# Designing a nanobody against an RNase III domain-containing protein

The target is an RNase III domain-containing protein from Methanomicrobiales, possibly a single domain of it.

Target sequence: MRRWLDQLAAVADAIRVVRANVVPAIEADTGIPFSRPDLVILALFQPSTRNLFAEIGDHFRGTGACALSDADLERLAGLSDAAAALAWIGDAALKIGVLREIWNPDVRDAGLLTERRKRYESNANMARLCDRWHLYEHRIRLENDTAAGERDHLKGTLVESVYAILFLEGGLARVAEAVHLLRPQGIGE

Starting nanobody, numbered sequentially along the chain: EVQLQASGGGFVQPGGSLRLSCAASGSPVEDYGIGWFRQAPGKEREFVSAIINILPTLSYYADSVKGRFTISRDNSKNTVYLQMNSLRAEDTATYYCAPLSAVRHLGDDDYWGQGTQVTVSS

This is the structural model for those sequences.
């Protein structure tokens, strides 16, 4: 009982910090307030929270000690899976957004587009924007759920989730307005 | 930061009801997980109930109060409530509201404010 309360308190505090610090940092860069800032919170849920909510659901199902339906408890246990699905949407939307920025009528080689796009979407470049928005340090997790060797890939996934949210709220136009934030460092244009 | 003030305590007979209020200022209460805690005379402070700002919002109760107490939030009044029904003598305590992280401070008397007294006696 008390261990779950401590874990729930940690999750609740992490959510508050995301609302207070992460959401405004992104909004300051995009210039557009999120209509669904709760999706930024969703994007930050990590797999280590899955077992907490599944255990709470199994323990309190139908007892009245938890005011949520069985469907709501299943949603809570699936938040990190929903976050992964959101990142998948963002990967697709960001590819289109970047191509829109780098294409013009003089481009005659699809391979050139691939090379330019990869500079925007490289793990290192994505990690810079992840760090600017404080996404990695504000992941909603219950300790040590990620191998250190995959850190830059995970940072890229978190950025993809933000672009997924932009896409869901305002379509590809909204994504395109934010692509400049991923312009590779050290490019003279 | 959020400032929280508990109120609504009083004297009630066994089987009676009371509603406690936790008024928030300085921040929207819906941004926080809020817990109710209590301390009976001569006892250690214990967790009573929480409303937790996750998606969806989760309400949670200690076994000793489940089915009798209901926690709720009114965002328009920036207030969390604890509806206490079927009150018993063992519910007599000073009641506190705090951010849920206060669960880490149950044994730290300097952490807690005044609270509100609930007395259940025939």
């Amino acid at each position: 009982m008390r261990r779950w309360l401590d874990q729930l308190a940690a999750v609740a505090d992490a959510i508050r910090v995301v609302r207070a610090n992460v959401v405004p940092a992104i909004e300051a860069d995009t210039g557009i307030p999120f209509s669904r800032p709760d999706l930024v919170i969703l994007a930050l849920f990590q797999p280590s929270t899955r077992n907490l909510f599944a255990e709470i659901g199994d323990h309190f199902r139908g007892t009245g000690a938890c005011a949520l339906s069985d469907a709501d408890l299943e949603r809570l246990a699936g938040l990190s899976d929903a976050a992964a699905a959101l990142a998948w949407i963002g990967d697709a939307a960001l590819k289109i957004g970047v191509l829109r920025e780098i294409w013009n009528p003089d481009v005659r080689d699809a391979g050139l587009l691939t090379e330019r796009r990869k500079r925007y979407e490289s793990n290192a470049n994505m990690a810079r924007l992840c760090d600017r928005w404080h996404l990695y340090e504000h992941r909603i997790r219950l300790e040590n759920d990620t191998a250190a060797g995959e850190r830059d890939h995970l940072k890229g996934t978190l950025v993809e989730s933000v672009y997924a949210i932009l896409f869901l709220e305002g379509g590809l136009a909204r994504v395109a307005e934010a692509v400049h934030l991923l312009r590779p460092q050290g490019i003279g244009e | 930061e959020v400032q929280l003030q508990a109120s609504g305590g009083g004297f009630v007979q066994p089987g009676g009801s009371l509603r406690l209020s936790c008024a928030a200022s300085g921040s929207p209460v819906e941004d926080y997980g809020i817990g109710w805690f209590r301390q009976a005379p001569g006892k250690e402070r214990e967790f009573v109930s929480a409303i937790i700002n996750i998606l969806p919002t989760l309400s949670y109760y200690a076994d000793s109060v489940k089915g009798r107490f209901t926690i709720s939030r009114d965002n328009s009044k920036n207030t969390v409530y604890l509806q206490m029904n079927s009150l018993r003598a063992e519910d007599t305590a000073t009641y506190y509201c705090a951010p849920l992280s206060a669960v880490r401070h149950l044994g730290d008397d300097d952490y807690w404010g005044q609270g509100t007294q609930v007395t259940v006696s025939s």

However plausible they look, all structures and binding effects here are computed predictions, not measurements.

## Design 1: Y32K

The binder's Tyr32, in CDR1, rests against target Arg16. How does Y32K affect binding?

Prediction: binding suffers badly. No reliable bound arrangement emerges. Lysine probably fails by removing a ring that suits arginine's flat end and bringing two positive charges together.

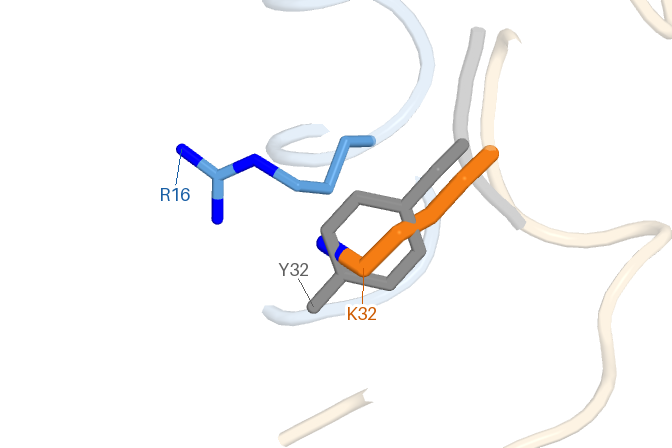
Y32K beside target Arg16, with the old side chain gray, the new one orange and target residues blue. Here and below, any dashes link polar atoms that lie close in one sampled model; the discussion ignores those that don't recur across predictions.

## Design 2: L55Y

In CDR2, Leu55 lies against target Asp38. Is L55Y a gain or a loss?

Prediction: seemingly a gain. Tyr55 only grazes target Leu76 and Leu79, but binder Asn53 gains a hydrogen bond to the backbone of target Ala12. The benefit may therefore be indirect, through a better-seated loop. L55Y is carried forward.

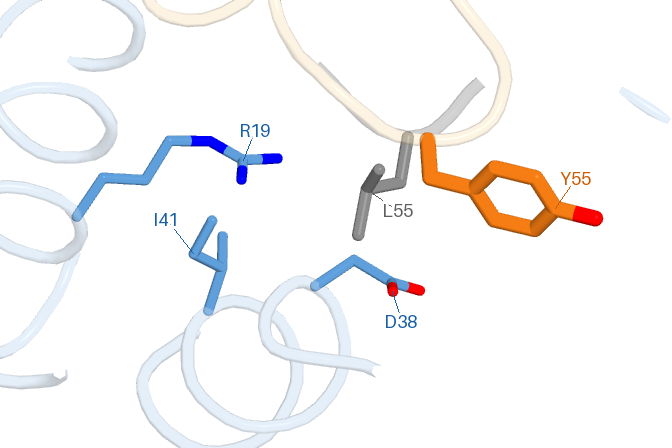
L55Y with target Arg19, Asp38 and Ile41.

## Design 3: P56R

Pro56, also in CDR2, contacts target Asp72, Arg75 and Leu76. What affinity change should we expect from P56R?

Prediction: a large decrease from the best design so far. Arg56 forms a salt bridge with Asp72 but sits near the positive Arg75 and gives up Leu76. Binder Asn53 also loses its hold on target Ala12. Repulsion and the loss of proline's rigidity plausibly outweigh the new ion pair.

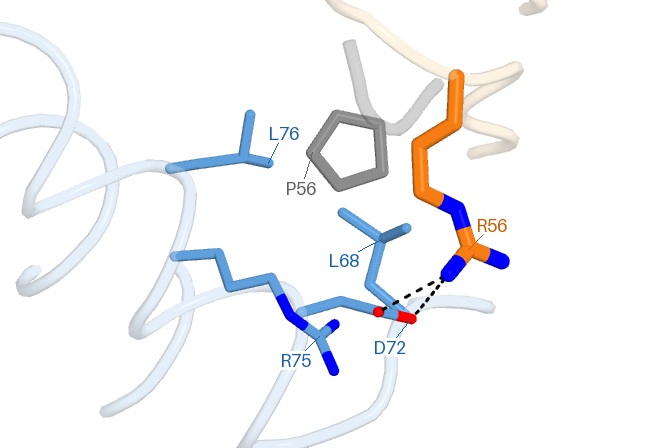
P56R with target Leu68, Asp72, Arg75 and Leu76.

## Design 4: S101R

Ser101, in CDR3, just brushes target Ala9. Is S101R likely to hurt the interaction?

Prediction: yes, it likely does. Arg101 pairs with target Asp13, and binder Ile52 settles against target Ala12, but Asn53 loses its hydrogen bond and packing there. An exposed salt bridge competes with water and may not repay that disturbance.

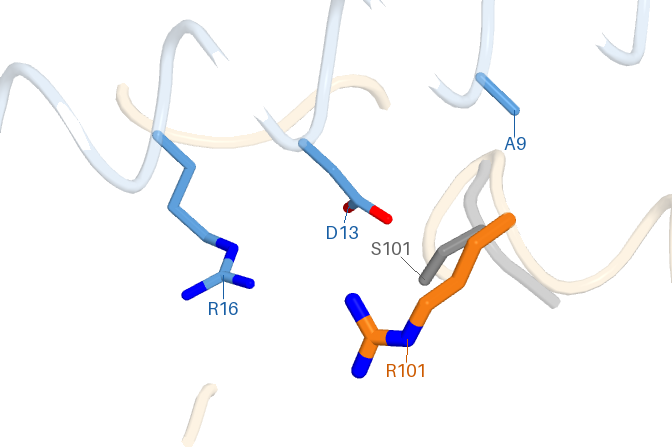
S101R with target Ala9, Asp13 and Arg16.

## Design 5: G33S

Gly33, in CDR1, makes glancing contact with target Ala12. What does G33S do to binding?

Prediction: binding suffers greatly. The complex cannot be modelled with confidence. Perhaps even serine is too large here, or the loop needs a backbone shape that glycine adopts more easily.

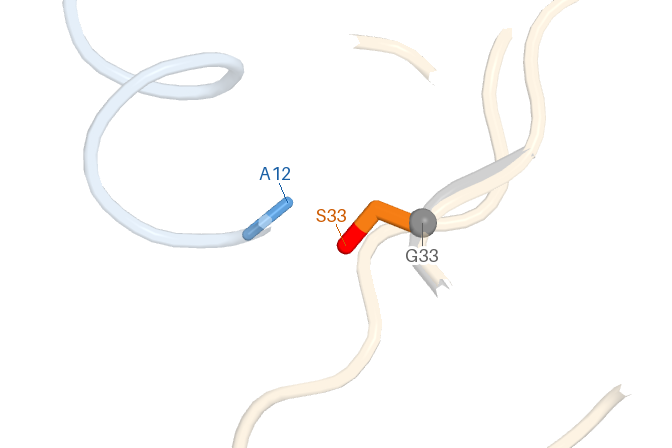
G33S laid onto the earlier design's pose, with target Ala12.

## Design 6: Y32L

We return to binder Tyr32 and its contact with target Arg16. Would you call Y32L a gain or a loss?

Prediction: seemingly a loss. Leu32 still lies against Arg16, so the contacts alone do not explain it. A likely reason is that leucine cannot offer the cation–π attraction of an aromatic ring.

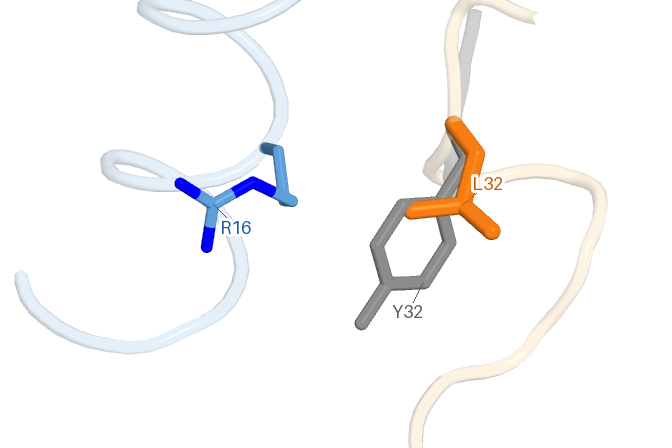
Y32L with target Arg16.

## Design 7: L100I

Leu100, in CDR3, nestles against Leu8 and Ala9 on a target helix. What is the expected affinity change for L100I?

Prediction: a decrease. Ile100 keeps Ala9 but loses Leu8, and binder Asn53 lets go of target Ala12. Isoleucine is similarly hydrophobic but branches nearer the backbone, so shape seems to matter here.

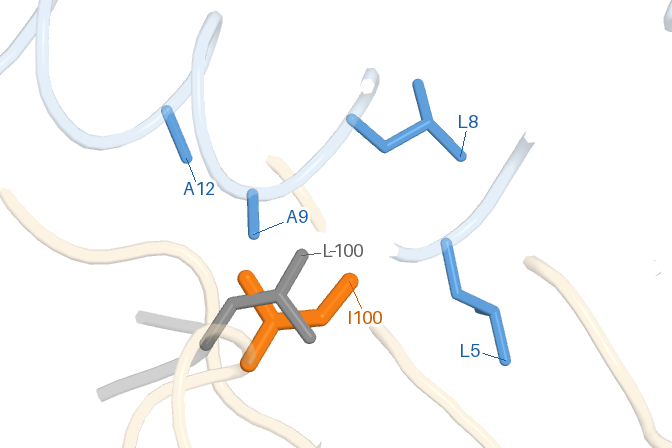
L100I with target Leu5, Leu8, Ala9 and Ala12.

## Design 8: I54M

Ile54, in CDR2, sits among the target's hydrophobic Ile15, Phe45, Phe53 and Leu76. Could I54M hurt the interaction?

Prediction: no, it should help. Met54 keeps all of these except Ile15. Binder Arg104 gains a salt bridge with target Asp13, while Pro56 loses touch with target Arg75. Flexible, unbranched methionine may fit between the aromatic rings more comfortably. I54M joins L55Y in the best design so far.

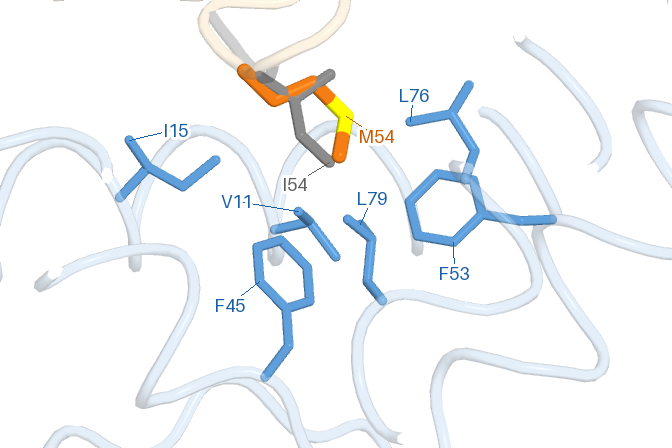
I54M with target Val11, Ile15, Phe45, Phe53, Leu76 and Leu79.

## Design 9: Y32R

Binder Tyr32 still leans on target Arg16. How would you characterise the effect of Y32R?

Prediction: binding suffers severely. As with lysine, no dependable complex appears. Both replacements remove the ring and put a positive charge beside Arg16, which suggests repulsion adds to the cost seen with leucine.

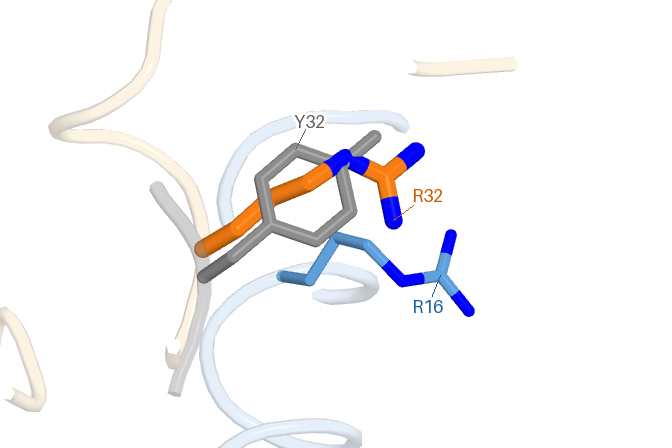
Y32R with target Arg16.

## Design 10: L58R

Leu58, in CDR2, meets target Leu8 and Leu68. Does L58R gain or lose us binding?

Prediction: seemingly a heavy loss. The nanobody finds no convincing placement. Arginine would probably have to bury its charge among leucines, which cannot replace the water it sheds.

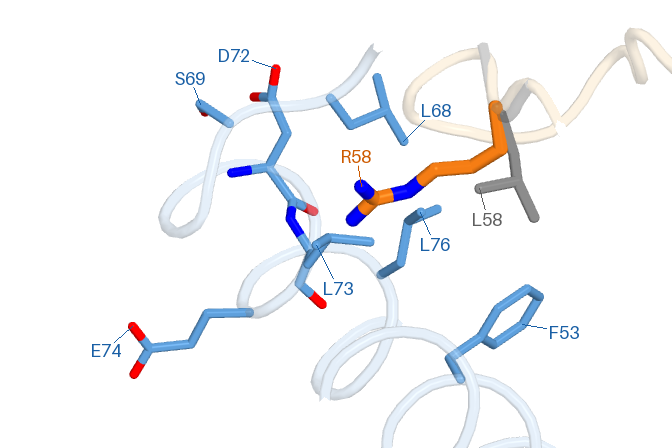
L58R laid onto the earlier design's pose, with target Phe53, Leu68, Ser69, Asp72, Leu73, Glu74 and Leu76.

## Design 11: I52M

Ile52, in CDR2, only skims target Leu8 and Ala12. Which way should affinity move with I52M?

Prediction: an increase. Met52 packs against target Leu8, Val11 and Ala12, its longer reach apparently filling spare room. Elsewhere, binder Val103 gains packing and a backbone hydrogen bond with target Arg2, and Pro56 regains target Arg75. Binder Lys66 leaves target Ala65, and Arg104 loses its salt bridge to target Asp6. I52M is kept alongside L55Y and I54M.

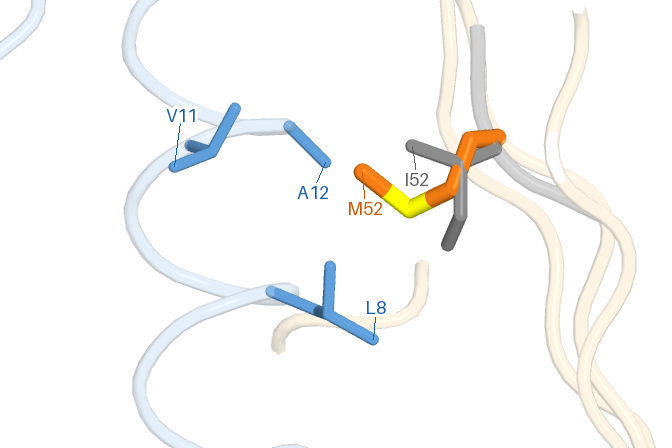
I52M with target Leu8, Val11 and Ala12.

## Design 12: Y32S

Consider binder Tyr32 again, its ring against target Arg16. Is Y32S likely to harm the interaction?

Prediction: yes, considerably. Ser32 makes no lasting contact, presumably being too short. Binder Met54 picks up target Val11 and Ile15, and Tyr55 hydrogen-bonds to target Arg19, but Met52 loses Val11 and Asn53 loses Ala12. Since serine is uncharged, the ring itself appears to matter.

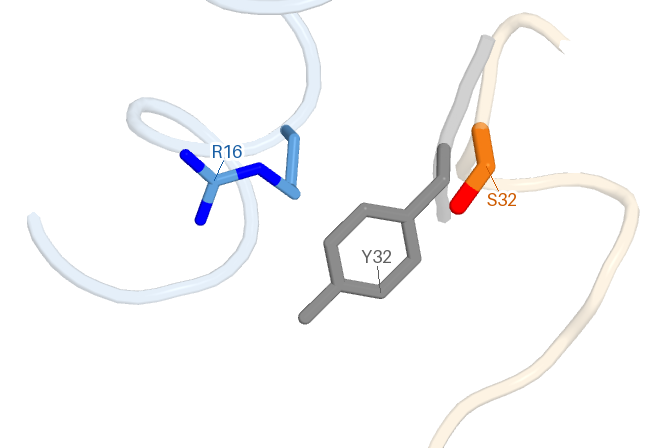
Y32S with target Arg16.

## Design 13: L58K

Binder Leu58 now touches target Leu8, Ile56, Leu68 and Leu76. What is the effect of L58K on binding?

Prediction: binding suffers sharply. No trustworthy bound structure results. Lysine is slimmer than arginine yet fares similarly, which points to charge in a hydrophobic patch as the problem.

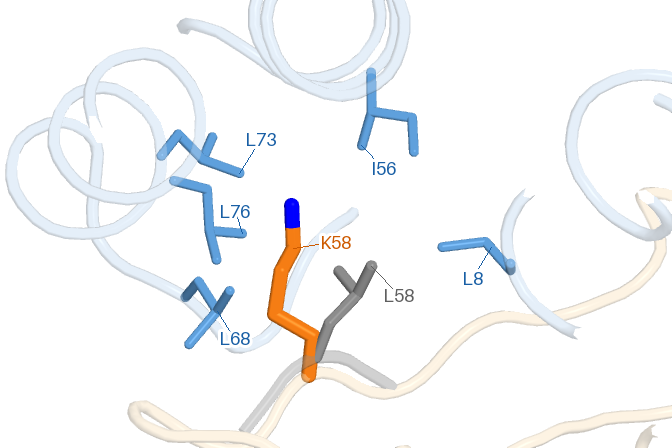
L58K laid onto the earlier design's pose, with target Leu8, Ile56, Leu68, Leu73 and Leu76.

## Design 14: L106R

Leu106, in CDR3, has only slight contact with target Arg2. In your view, is L106R a gain or a loss?

Prediction: seemingly a wash. Arg106 sits near the like-charged Arg2, binder Val103 loses its contacts with that residue, and framework Tyr60 loses target Trp4. The contacts do not explain why this costs so little, though water may screen charges at the interface's edge. Leu106 stays.

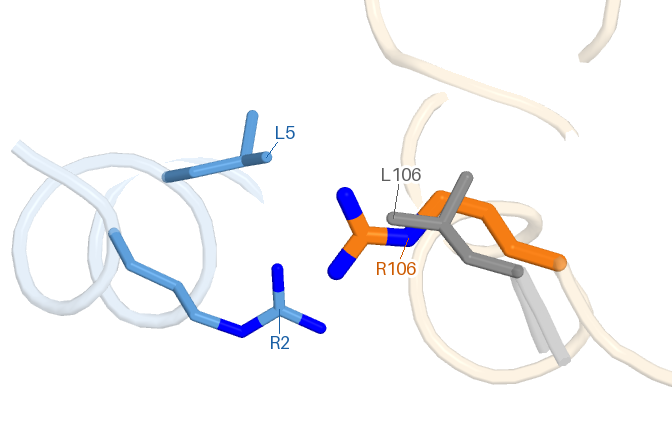
L106R with target Arg2 and Leu5.

## Design 15: V103L

Val103, in CDR3, lies against target Arg2 and Leu5, its backbone hydrogen-bonded to Arg2. What affinity change does V103L bring?

Prediction: none to speak of. Leu103 keeps only Leu5, and binder Arg104 loses its salt bridge with target Asp13. Perhaps hydrophobic contact with Leu5 matters more than either polar link. Val103 stays.

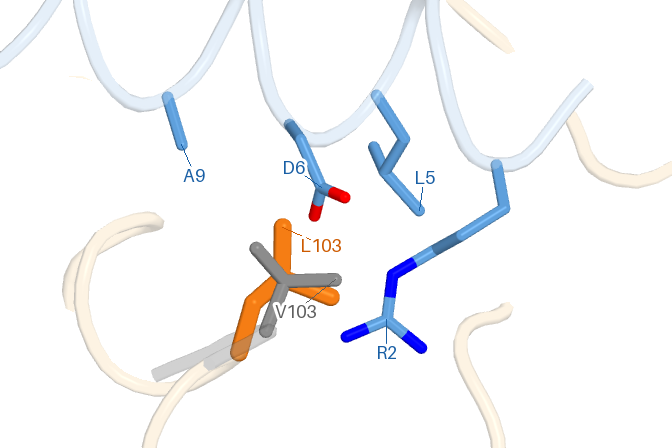
V103L with target Arg2, Leu5, Asp6 and Ala9.

## What does this target want from a binder?

The best design overall is Design 11, which carries I52M, I54M and L55Y. It is predicted to bind far better than the starting nanobody, with a confidently modelled interface.

Final sequence: EVQLQASGGGFVQPGGSLRLSCAASGSPVEDYGIGWFRQAPGKEREFVSAIMNMYPTLSYYADSVKGRFTISRDNSKNTVYLQMNSLRAEDTATYYCAPLSAVRHLGDDDYWGQGTQVTVSS

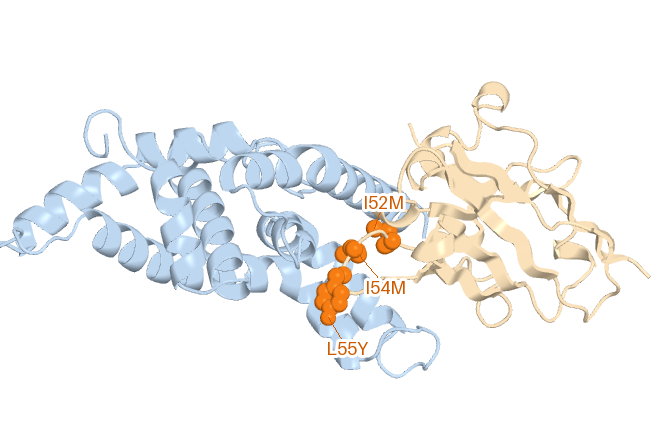
The whole final complex, with the target pale blue, the binder pale orange and side chains that differ from the start as orange spheres.

The predictions favor well-fitted hydrophobic side chains against a largely helical surface. In CDR2, that means methionine at 52 for target Leu8, Val11 and Ala12, methionine at 54 for target Phe45, Phe53 and Leu76, proline at 56, and leucine at 58. Tyrosine is preferred to leucine at 55, perhaps because it helps Asn53 reach the target's Ala12 backbone.

CDR1 does best with tyrosine at 32, against target Arg16, and glycine at 33. In CDR3, leucine at 100 covers target Leu8 and Ala9, while positions 103 and 106 tolerate the replacements tried. Framework Phe47 and Tyr60, both untested, add contact around target Leu5.

The predictions argue against positive charge at binder positions 32, 56, 58 and 101, against removing the ring at 32, and against trading close packing or the Asn53 hydrogen bond for a new salt bridge.